# Editing a nanobody against a Mycobacteriales phosphodiesterase

The target is a phosphodiesterase from Mycobacteriales, possibly one domain of it: MSDKTTGQARPLIGYVTHEIAPQITPAPIGRAWMSEMRQGWPHRCLPMLIANQSGWEVRNRNAFTATWMGGDDRTNLMIAPDTRESGQFLPSSHFGYGILTWHLPMLFRTPPGYNLLVRGPANHPKDAISPLEGIVETDWSSSSFSMNWKFTREFMPVRFEVDEPICMIVPQRRAELEEFAPELRPIESDEELHRKHEFFLGSRGALGREQEAADGATGERVPWQGDYTRGRHSDGESGADDHQTRRRLRPFAAPQPEHRD

The starting nanobody, numbered sequentially along the chain: QVQLQESGGGLVQAGGSLRLSCTTSGLTSGFSFLSWFRQAPGEEREFVGAISRKSGKTDYADSVKGRFTISRDNAKNTFYLQMNSLKTEDTAVYYCAAQKQDYGYYPYTKVYWGQGTQVTVSS

In silico complex, binder last:
């Protein structure tokens, strides 16, 4: 039986390899840009909210501005720290090619058979630079932990603030993707699904007409389909019993000293 | 021991010119940029411009583009900031800095700073 029958949580352990640890926390549900949008529209997209919360974020320690001057050479990446310098733990131009690298003082362990996806923060758009991602077999690997971002524009300064998220870690079961047998089928091959989808399309069409009729003048009326958020089909039938409207990831516990009598 | 020393600061009238020098010692072949920053009284230190060691490519803050030019003399381990068409807003302490990657167990970018030289632009 799986861990569910015992009720025991699966360990995710971060080993701090330096005197000062980076900040790592469950990813928050909101984003500043989502709150800045008119009427907070992005906060109504449950799939984005779930994705926002689906990992732990490592945060930038030292504010700096970085500029890529083009080309492949490692020396073409300028890093200018803030005047409130902490001095240490600035990222480096380790690979060249406009790649900015944080070498983090952490080593992670996952349970046997679990990998760690290392990616950029979810729904964190940033101009002129994009995060790269990797998958590490953290149940056995002793390799150092690093996070890479690739510049996409030359001579455009990019600012990283203190506490800005720079990466997101997500445990994943090894080889789980290979267990899937993907298949393409016409929608008509499943009569019930076809019917429910046509119901959905009709409901969306009606909402679109309501939006046009309202002209949006008041801003108070924002029609949208809330069925997915409520865990329901458009016809009112229930979806999954374990439908999620939020994630509740556990924070990393502080290190505990060994205890004896 | 890495050391950077600025020189050439002073008093100049608006519209005038001044050339700052930064002499470096103790830098190995591993540094990547030489940069100028400035700090006016009561303000944060701000980026002025930088030159890549290897390529000679330069970048400048918008406030000084077209007026300031960075150059270097590799034989003398010295780099320069030529400041033309000076304005009273250019009054500040000017710092040179060198960027070097530390390749130890914990690779990171290290920035070394000079002591600064005062530039005063009078009207």
């Amino acid at each position: 039986m799986s861990d569910k029958t015992t009720g025991q949580a699966r360990p995710l352990i971060g080993y701090v390899t330096h005197e000062i640890a980076p900040q790592i926390t469950p990813a928050p549900i909101g984003r500043a840009w989502m709150s800045e949008m008119r009427q907070g529209w992005p906060h109504r997209c449950l799939p984005m909210l779930i994705a926002n919360q689906s990992g732990w974020e490592v945060r930038n320690r030292n504010a700096f501005t970085a500029t890529w001057m083009g080309g492949d050479d490692r020396t073409n990446l300028m890093i200018a720290p803030d005047t409130r310098e902490s001095g240490q733990f600035l990222p480096s131009s380790h690979f060249g090619y406009g790649i900015l690298t944080w070498h983090l003082p952490m080593l992670f362990r996952t349970p046997p058979g679990y990998n760690l996806l290392v990616r950029g923060p979810a729904n964190h758009p940033k101009d002129a630079i994009s995060p790269l991602e990797g998958i590490v077999e953290t149940d056995w690997s002793s390799s150092s932990f690093s996070m890479n971002w690739k510049f996409t524009r030359e001579f455009m300064p990019v600012r990283f603030e203190v506490d800005e998220p720079i990466c997101m870690i997500v445990p994943q079961r090894r080889a789980e993707l290979e267990e899937f047998a993907p298949e393409l089928r016409p929608i008509e091959s499943d009569e019930e699904l076809h019917r429910k989808h046509e119901f959905f399309l009709g409901s969306r069409g009606a909402l679109g007409r309501e939006q046009e009729a309202a002209d949006g003048a008041t801003g108070e009326r924002v029609p949208w389909q809330g069925d997915y958020t409520r865990g329901r089909h458009s016809d009112g039938e229930s979806g999954a019993d374990d439908h999620q409207t939020r994630r509740r990831l556990r924070p990393f516990a502080a290190p505990q000293p060994e205890h004896r009598d | 021991q890495v050391q950077l020393q600025e020189s050439g600061g002073g008093l100049v009238q608006a519209g005038g010119s001044l050339r700052l020098s930064c002499t470096t010692s103790g830098l190995t072949s591993g540094f990547s940029f030489l940069s100028w920053f400035r700090q006016a009284p009561g303000e944060e230190r701000e980026f002025v411009g930088a030159i890549s060691r290897k390529s000679g490519k330069t970048d400048y803050a918008d406030s000084v583009k077209g007026r300031f030019t960075i150059s270097r003399d590799n034989a003398k381990n010295t780099f320069y900031l030529q400041m033309n068409s000076l304005k009273t807003e250019d009054t500040a302490v000017y710092y040179c800095a060198a960027q070097k990657q530390d390749y130890g167990y914990y690779p990171y970018t290290k920035v070394y700073w000079g002591q600064g030289t005062q530039v005063t632009v009078s009207s």

Every structure and every effect on binding described here comes from computation, not from an experiment.

1. If we introduce Thr58Ser/Tyr108Trp/Thr109Gly, does predicted binding go down? Yes, it drops steeply, and no reliable pose emerges. In the starting design, our incumbent, Thr58 in CDR2 and Tyr108 in CDR3 only graze the target. Thr109, however, rests on target Ile79 and hydrogen-bonds to the backbone of target Pro91. Glycine removes that side chain and loosens the loop, a plausible cause, though the three edits cannot be separated.

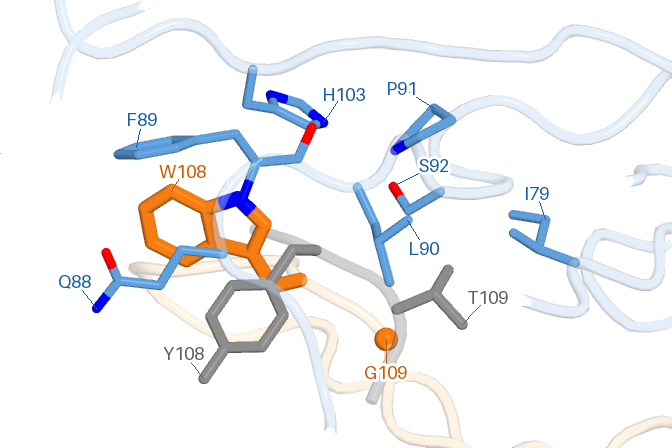
Tyr108Trp and Thr109Gly near target Ile79, Leu90, Pro91 and Ser92, with old side chains gray, new ones orange and target residues blue. Only one of the repeated predictions is pictured each time, with dashes for its possible hydrogen bonds; the description keeps to bonds found in a majority of the models.

2. Is this binder improved by Phe33Ile/Ser52Asn/Tyr103Ser? It appears not; predicted binding is far worse. Phe33 in CDR1 lies across target Met69 and the stretch from Thr75 to Met78. Ser52 in CDR2 brushes target Thr75 and Asn76, and Tyr103 in CDR3 brushes target Arg74. The variant has no dependable pose, so we cannot see which edit does the harm.

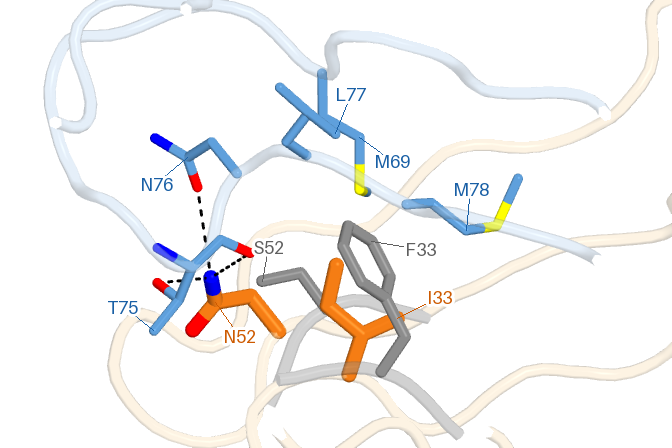
Phe33Ile and Ser52Asn beside target Met69 and Thr75 through Met78.

3. Should we worry that Ser52Asn/Lys57Arg/Tyr108Thr might wreck binding? No, it should enhance it, and this variant becomes the incumbent. Asn52 turns a glancing contact into hydrogen bonds with target Asn76 and the Thr75 backbone. Arg57 in CDR2 keeps lysine's bond to the target Met69 backbone and now leans on target Phe155. Thr108 bonds to the backbone of target Leu90, which tyrosine hardly reached. Short polar side chains seem to suit these exposed loop backbones, and the gain comes even though binder Thr109 loses its backbone-to-backbone bond with target Pro91. The credit belongs to the set.

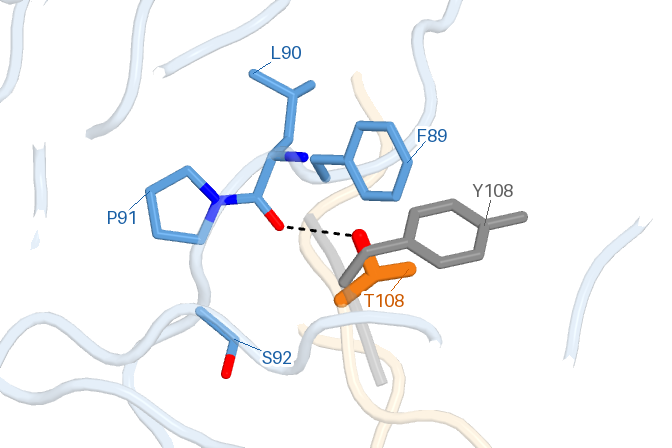
Tyr108Thr beside target Phe89, Leu90, Pro91 and Ser92.

4. Does binding fall if we make Ser32Arg/Phe33Leu/Tyr103Phe? Yes, it is predicted to fall sharply, with no trustworthy pose. Ser32 in CDR1 sits against target Thr75, where a long cation may fit poorly, especially with target Arg74 next door. Leucine shrinks the neighbouring side chain at 33, and phenylalanine removes the hydroxyl from a ring that lies on target Arg74. Any of these could contribute.

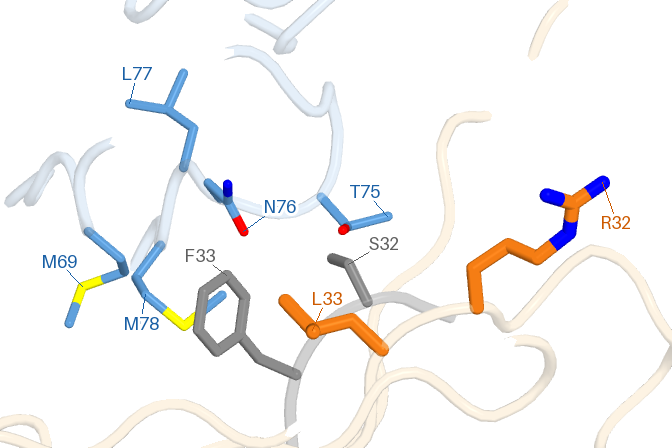
Phe33Leu and Ser32Arg near target Met69 and Thr75 through Met78.

5. Does Phe33Met/Tyr103Ile/Tyr106Phe improve the binder? It appears not; predicted binding is about the same, and the incumbent stays. Met33 holds on to target Met69 and Met78 but lets go of Asn76 and Leu77, while Ile103 leaves target Arg74 and finds no lasting partner. In CDR3, Phe106 keeps tyrosine's contacts with target His18, Leu104 and Pro105 and adds Gln88, Phe89 and His103. Gains and losses may be cancelling.

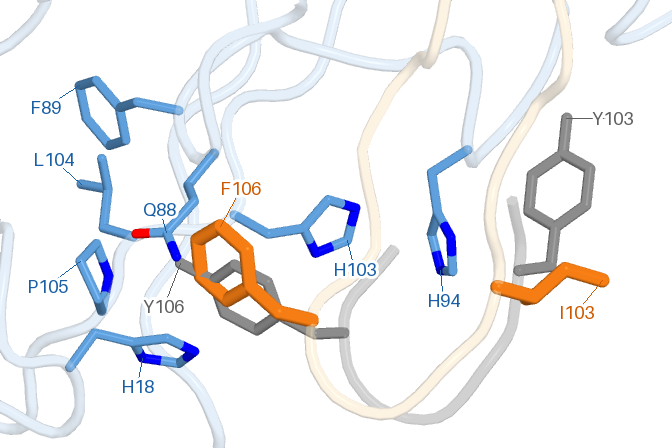
Tyr106Phe and Tyr103Ile with target His18, Phe89, His94, His103, Leu104 and Pro105.

6. Is there reason to fear Phe33Leu on its own? Yes, binding is predicted to worsen. Leucine still touches target Met69 and Met78 but no longer Asn76 or Leu77, and new hydrogen bonds elsewhere do not make up the difference. Lost packing is a tempting explanation, yet methionine gave up the same contacts in a variant that held level. Side-chain shape or the accompanying edits may matter; contacts alone do not settle it.

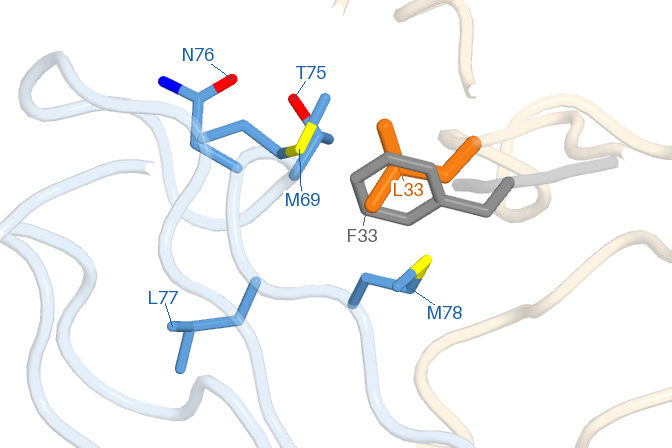
Phe33Leu against target Met69, Asn76, Leu77 and Met78.

7. If we try Phe33Thr/Arg57Met/Tyr103Gln, does binding go down? Yes, the predicted drop is large. Thr33 reaches only target Met78, and brings a hydroxyl to that greasy side chain. Met57 stays on target Phe155, but its side chain cannot donate arginine's hydrogen bond to the Met69 backbone. Gln103 trades target Arg74 for a hydrogen bond to His94. The weakened hold around target Met69 may contribute, but no edit is isolated.

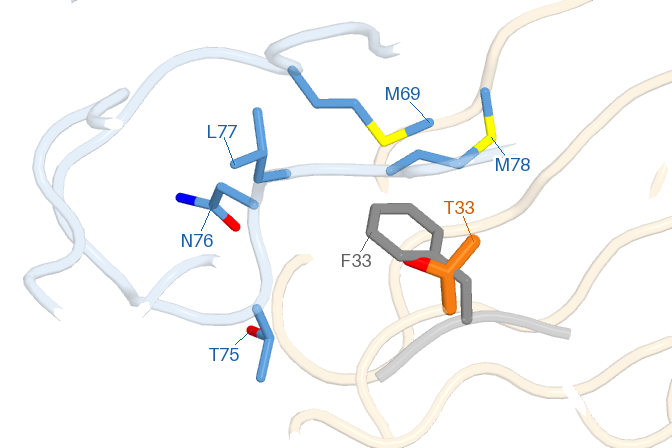
Phe33Thr with target Met69 and Thr75 through Met78.

8. Is the incumbent improved by Asp59Glu/Tyr106Leu/Thr109Pro? It appears not; predicted binding is much worse, and no convincing pose is found. Glutamate lengthens a CDR2 side chain already touching target Met69 and Phe155. Leucine removes the ring that lies on target His18, Leu104 and Pro105. Proline constrains CDR3 and has no hydroxyl to offer the target Pro91 backbone. Each is a reasonable suspect.

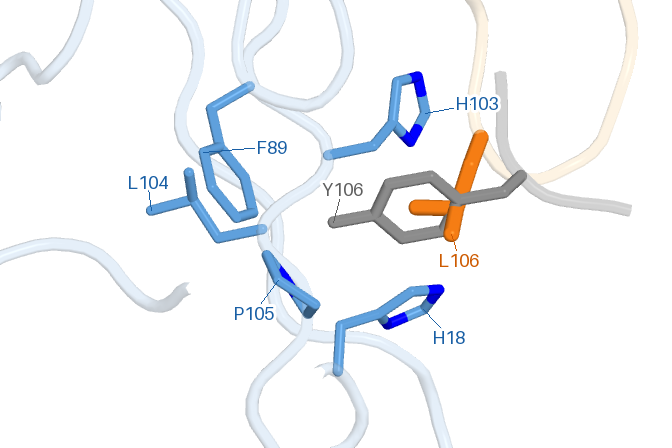
Tyr106Leu among target His18, Phe89, His103, Leu104 and Pro105.

9. Might Phe33Ile/Ser55Asp/Tyr103Glu wreck binding? No, it is predicted to strengthen it, and we have a new incumbent. Glu103 forms a salt bridge with target Arg74, where tyrosine merely rested, so an acid now answers the target's positive charge. Asp55 in CDR2 just reaches target Asn76, whereas serine had no stable contact. Ile33 keeps only target Met78, so broad coverage from this position is evidently not essential. The salt bridge is the likeliest source of the gain, though it is not tested alone. Both Ile33 and Asn52 belonged to the poorly faring second variant, a reminder that an edit's company matters.

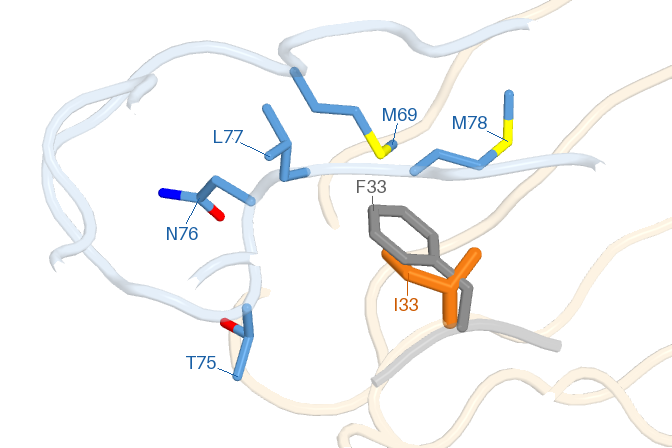
Phe33Ile next to target Met69 and Thr75 through Met78.

10. Do we lose binding with Asp55Tyr/Tyr106Trp/Thr109Asn? Yes, a great deal by prediction, and the pose becomes uncertain. Tyrosine puts a large ring where Asp55 skims target Asn76. Tyr106 now hydrogen-bonds to target Thr17 and lies against Phe89 and Pro105; tryptophan is bulkier and lacks its hydroxyl. Asn109 remains polar but has no methyl group to set against target Ile79. Crowding or lost fit could arise at any of these sites.

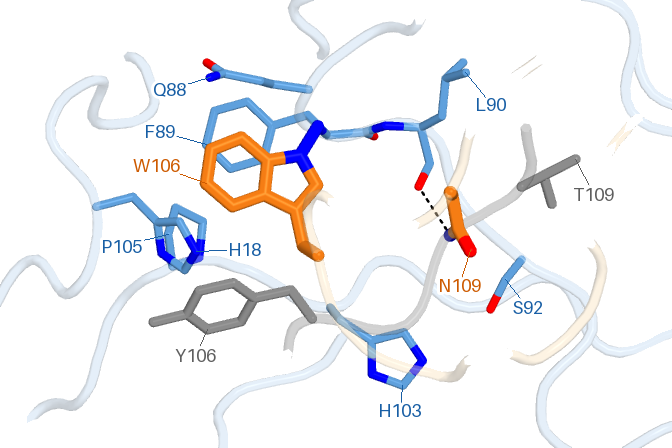
Tyr106Trp and Thr109Asn near target His18, Phe89, Leu90, Ser92 and Pro105.

11. Is Ser32Arg/Asn52Gly/Thr109Asp an improvement? It appears not; computed binding is far worse, with no settled pose. Arginine again replaces the small serine beside target Thr75. Gly52 has no side chain to bond with target Thr75 and Asn76. Asp109 would place a charge by the hydrophobic target Ile79 and cannot donate a side-chain bond to the Pro91 carbonyl. We cannot apportion the loss among them.

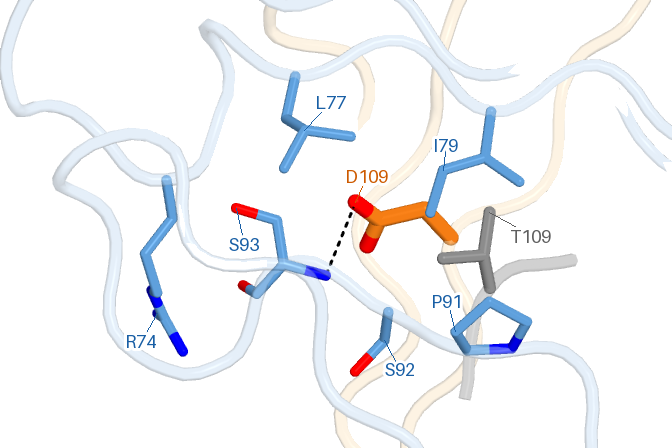
Thr109Asp near target Leu77, Ile79, Pro91 and Ser92.

12. Should Asp59Pro/Glu103Tyr/Pro107Phe worry us? Yes, binding is predicted to worsen greatly. Pro59 keeps target Phe155 and adds Met69. Phe107 in CDR3 keeps target His103 and adds Ser92 and His94. Tyr103 still touches and hydrogen-bonds to target Arg74, but the salt bridge is gone. More contact, then, need not mean a better design. The lost charge pair may matter, as may backbone changes from adding one proline and removing another.

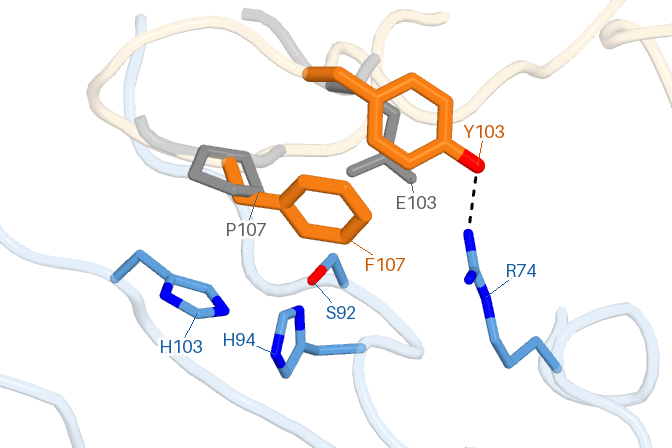
Pro107Phe and Glu103Tyr with target Arg74, Ser92, His94 and His103.

13. If we introduce only Thr109Tyr, does binding go down? Yes, predicted binding plunges and no credible pose remains. This time the edit stands alone, so position 109 is responsible. Threonine is compact, with a methyl suited to target Ile79 and a hydroxyl suited to the Pro91 backbone. Glycine, proline, asparagine, aspartate and tyrosine all lack that combination, and every variant carrying one loses its pose. We can infer a snug site needing both features, although only tyrosine is tested singly.

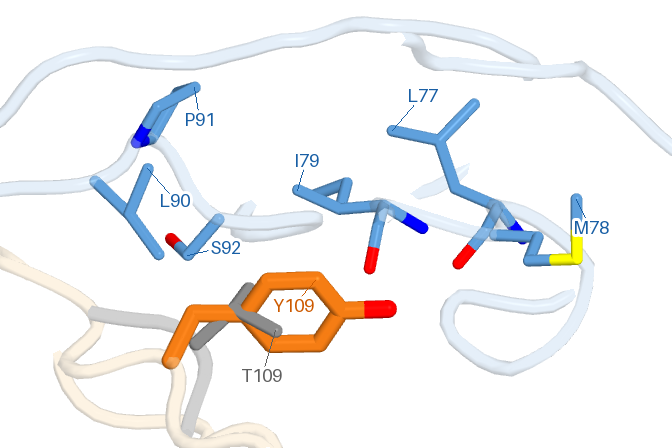
Thr109Tyr, with the variant laid onto the earlier design's pose, near target Ile79, Leu90, Pro91 and Ser92.

14. Is the binder improved by Gln101Asn? It appears so; predicted binding rises, and the variant becomes the incumbent. Gln101 in CDR3 leans on target Ser92 and bonds to the Ser93 backbone, while the shorter asparagine only skims target Arg74, Thr75 and Ser93. Its own contacts do not explain the gain. Binder Glu103 does acquire a hydrogen bond to target His94, so perhaps the shorter side chain lets the loop settle better.

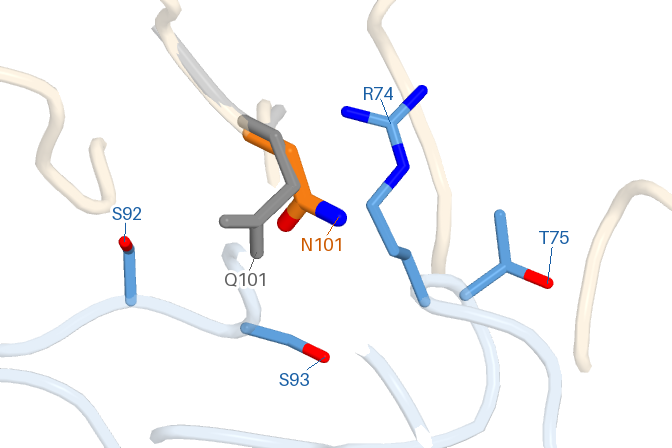
Gln101Asn near target Arg74, Thr75, Ser92 and Ser93.

15. Could Asn52Leu/Asp59Glu/Val111Ile damage binding? Yes, it is predicted to become far worse, so the incumbent stands. Leu52 gives up the hydrogen bonds to target Thr75 and touches Met69 instead, and binder Asp55 loses a bond it now makes to target Asn76. Glu59 shifts from target Phe155 to Met69, while Ile111 in CDR3 sits on target Pro81 just as valine does. Binder Arg45 also comes close to the like-charged target Arg84. The disrupted polar network of CDR2 is a likely cause, though not an isolated one.

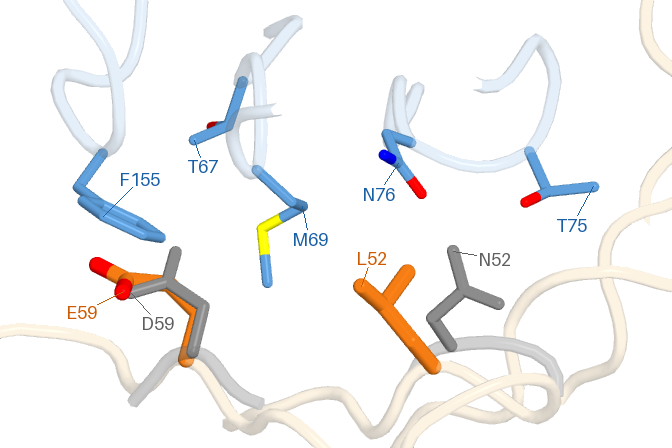
Asn52Leu and Asp59Glu near target Met69, Thr75, Asn76 and Phe155.

The best design overall is variant 14, which carries Phe33Ile/Ser52Asn/Ser55Asp/Lys57Arg/Gln101Asn/Tyr103Glu/Tyr108Thr. It is predicted to bind far better than the start, with a confidently modelled interface: QVQLQESGGGLVQAGGSLRLSCTTSGLTSGFSILSWFRQAPGEEREFVGAINRKDGRTDYADSVKGRFTISRDNAKNTFYLQMNSLKTEDTAVYYCAAQKNDEGYYPTTKVYWGQGTQVTVSS

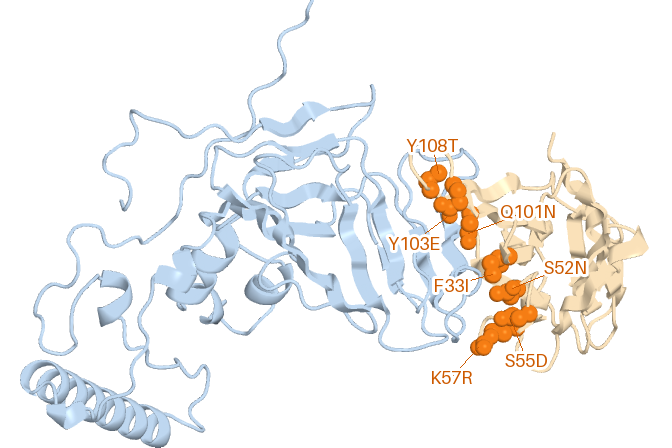
The whole final complex, with the target pale blue, the binder pale orange and the side chains that differ from the start as orange spheres.

So what does this target want from a binder? Along the target strand from Leu77 to Ile79 and onward to Pro81, the predictions favor hydrophobic cover from binder Ile33, Phe37, Phe47 and Val111, with Gln99 bonding to the strand's backbone. The clearest preference is for threonine at binder position 109, between target Ile79 and Pro91, with Thr108 beside it bonding to the Leu90 backbone.

At the target loop from Asp73 to Asn76, they favor matched charges and short polar groups: binder Lys54 for Asp73, Glu103 for Arg74, and Asn52 and Asp55 for Thr75 and Asn76. They also favor a hydrogen-bond donor at binder position 57 for the target Met69 backbone, a tyrosine- or phenylalanine-sized ring at 106 against target Pro105, and asparagine over glutamine at 101.

The edits to avoid on the strength of single changes are tyrosine at 109 and leucine in place of Phe33. With less certainty, since they come in combinations, the predictions disfavor other replacements of Thr109, arginine at 32, glutamate at 59, and removal of the polar side chain at 52 or the acid at 103.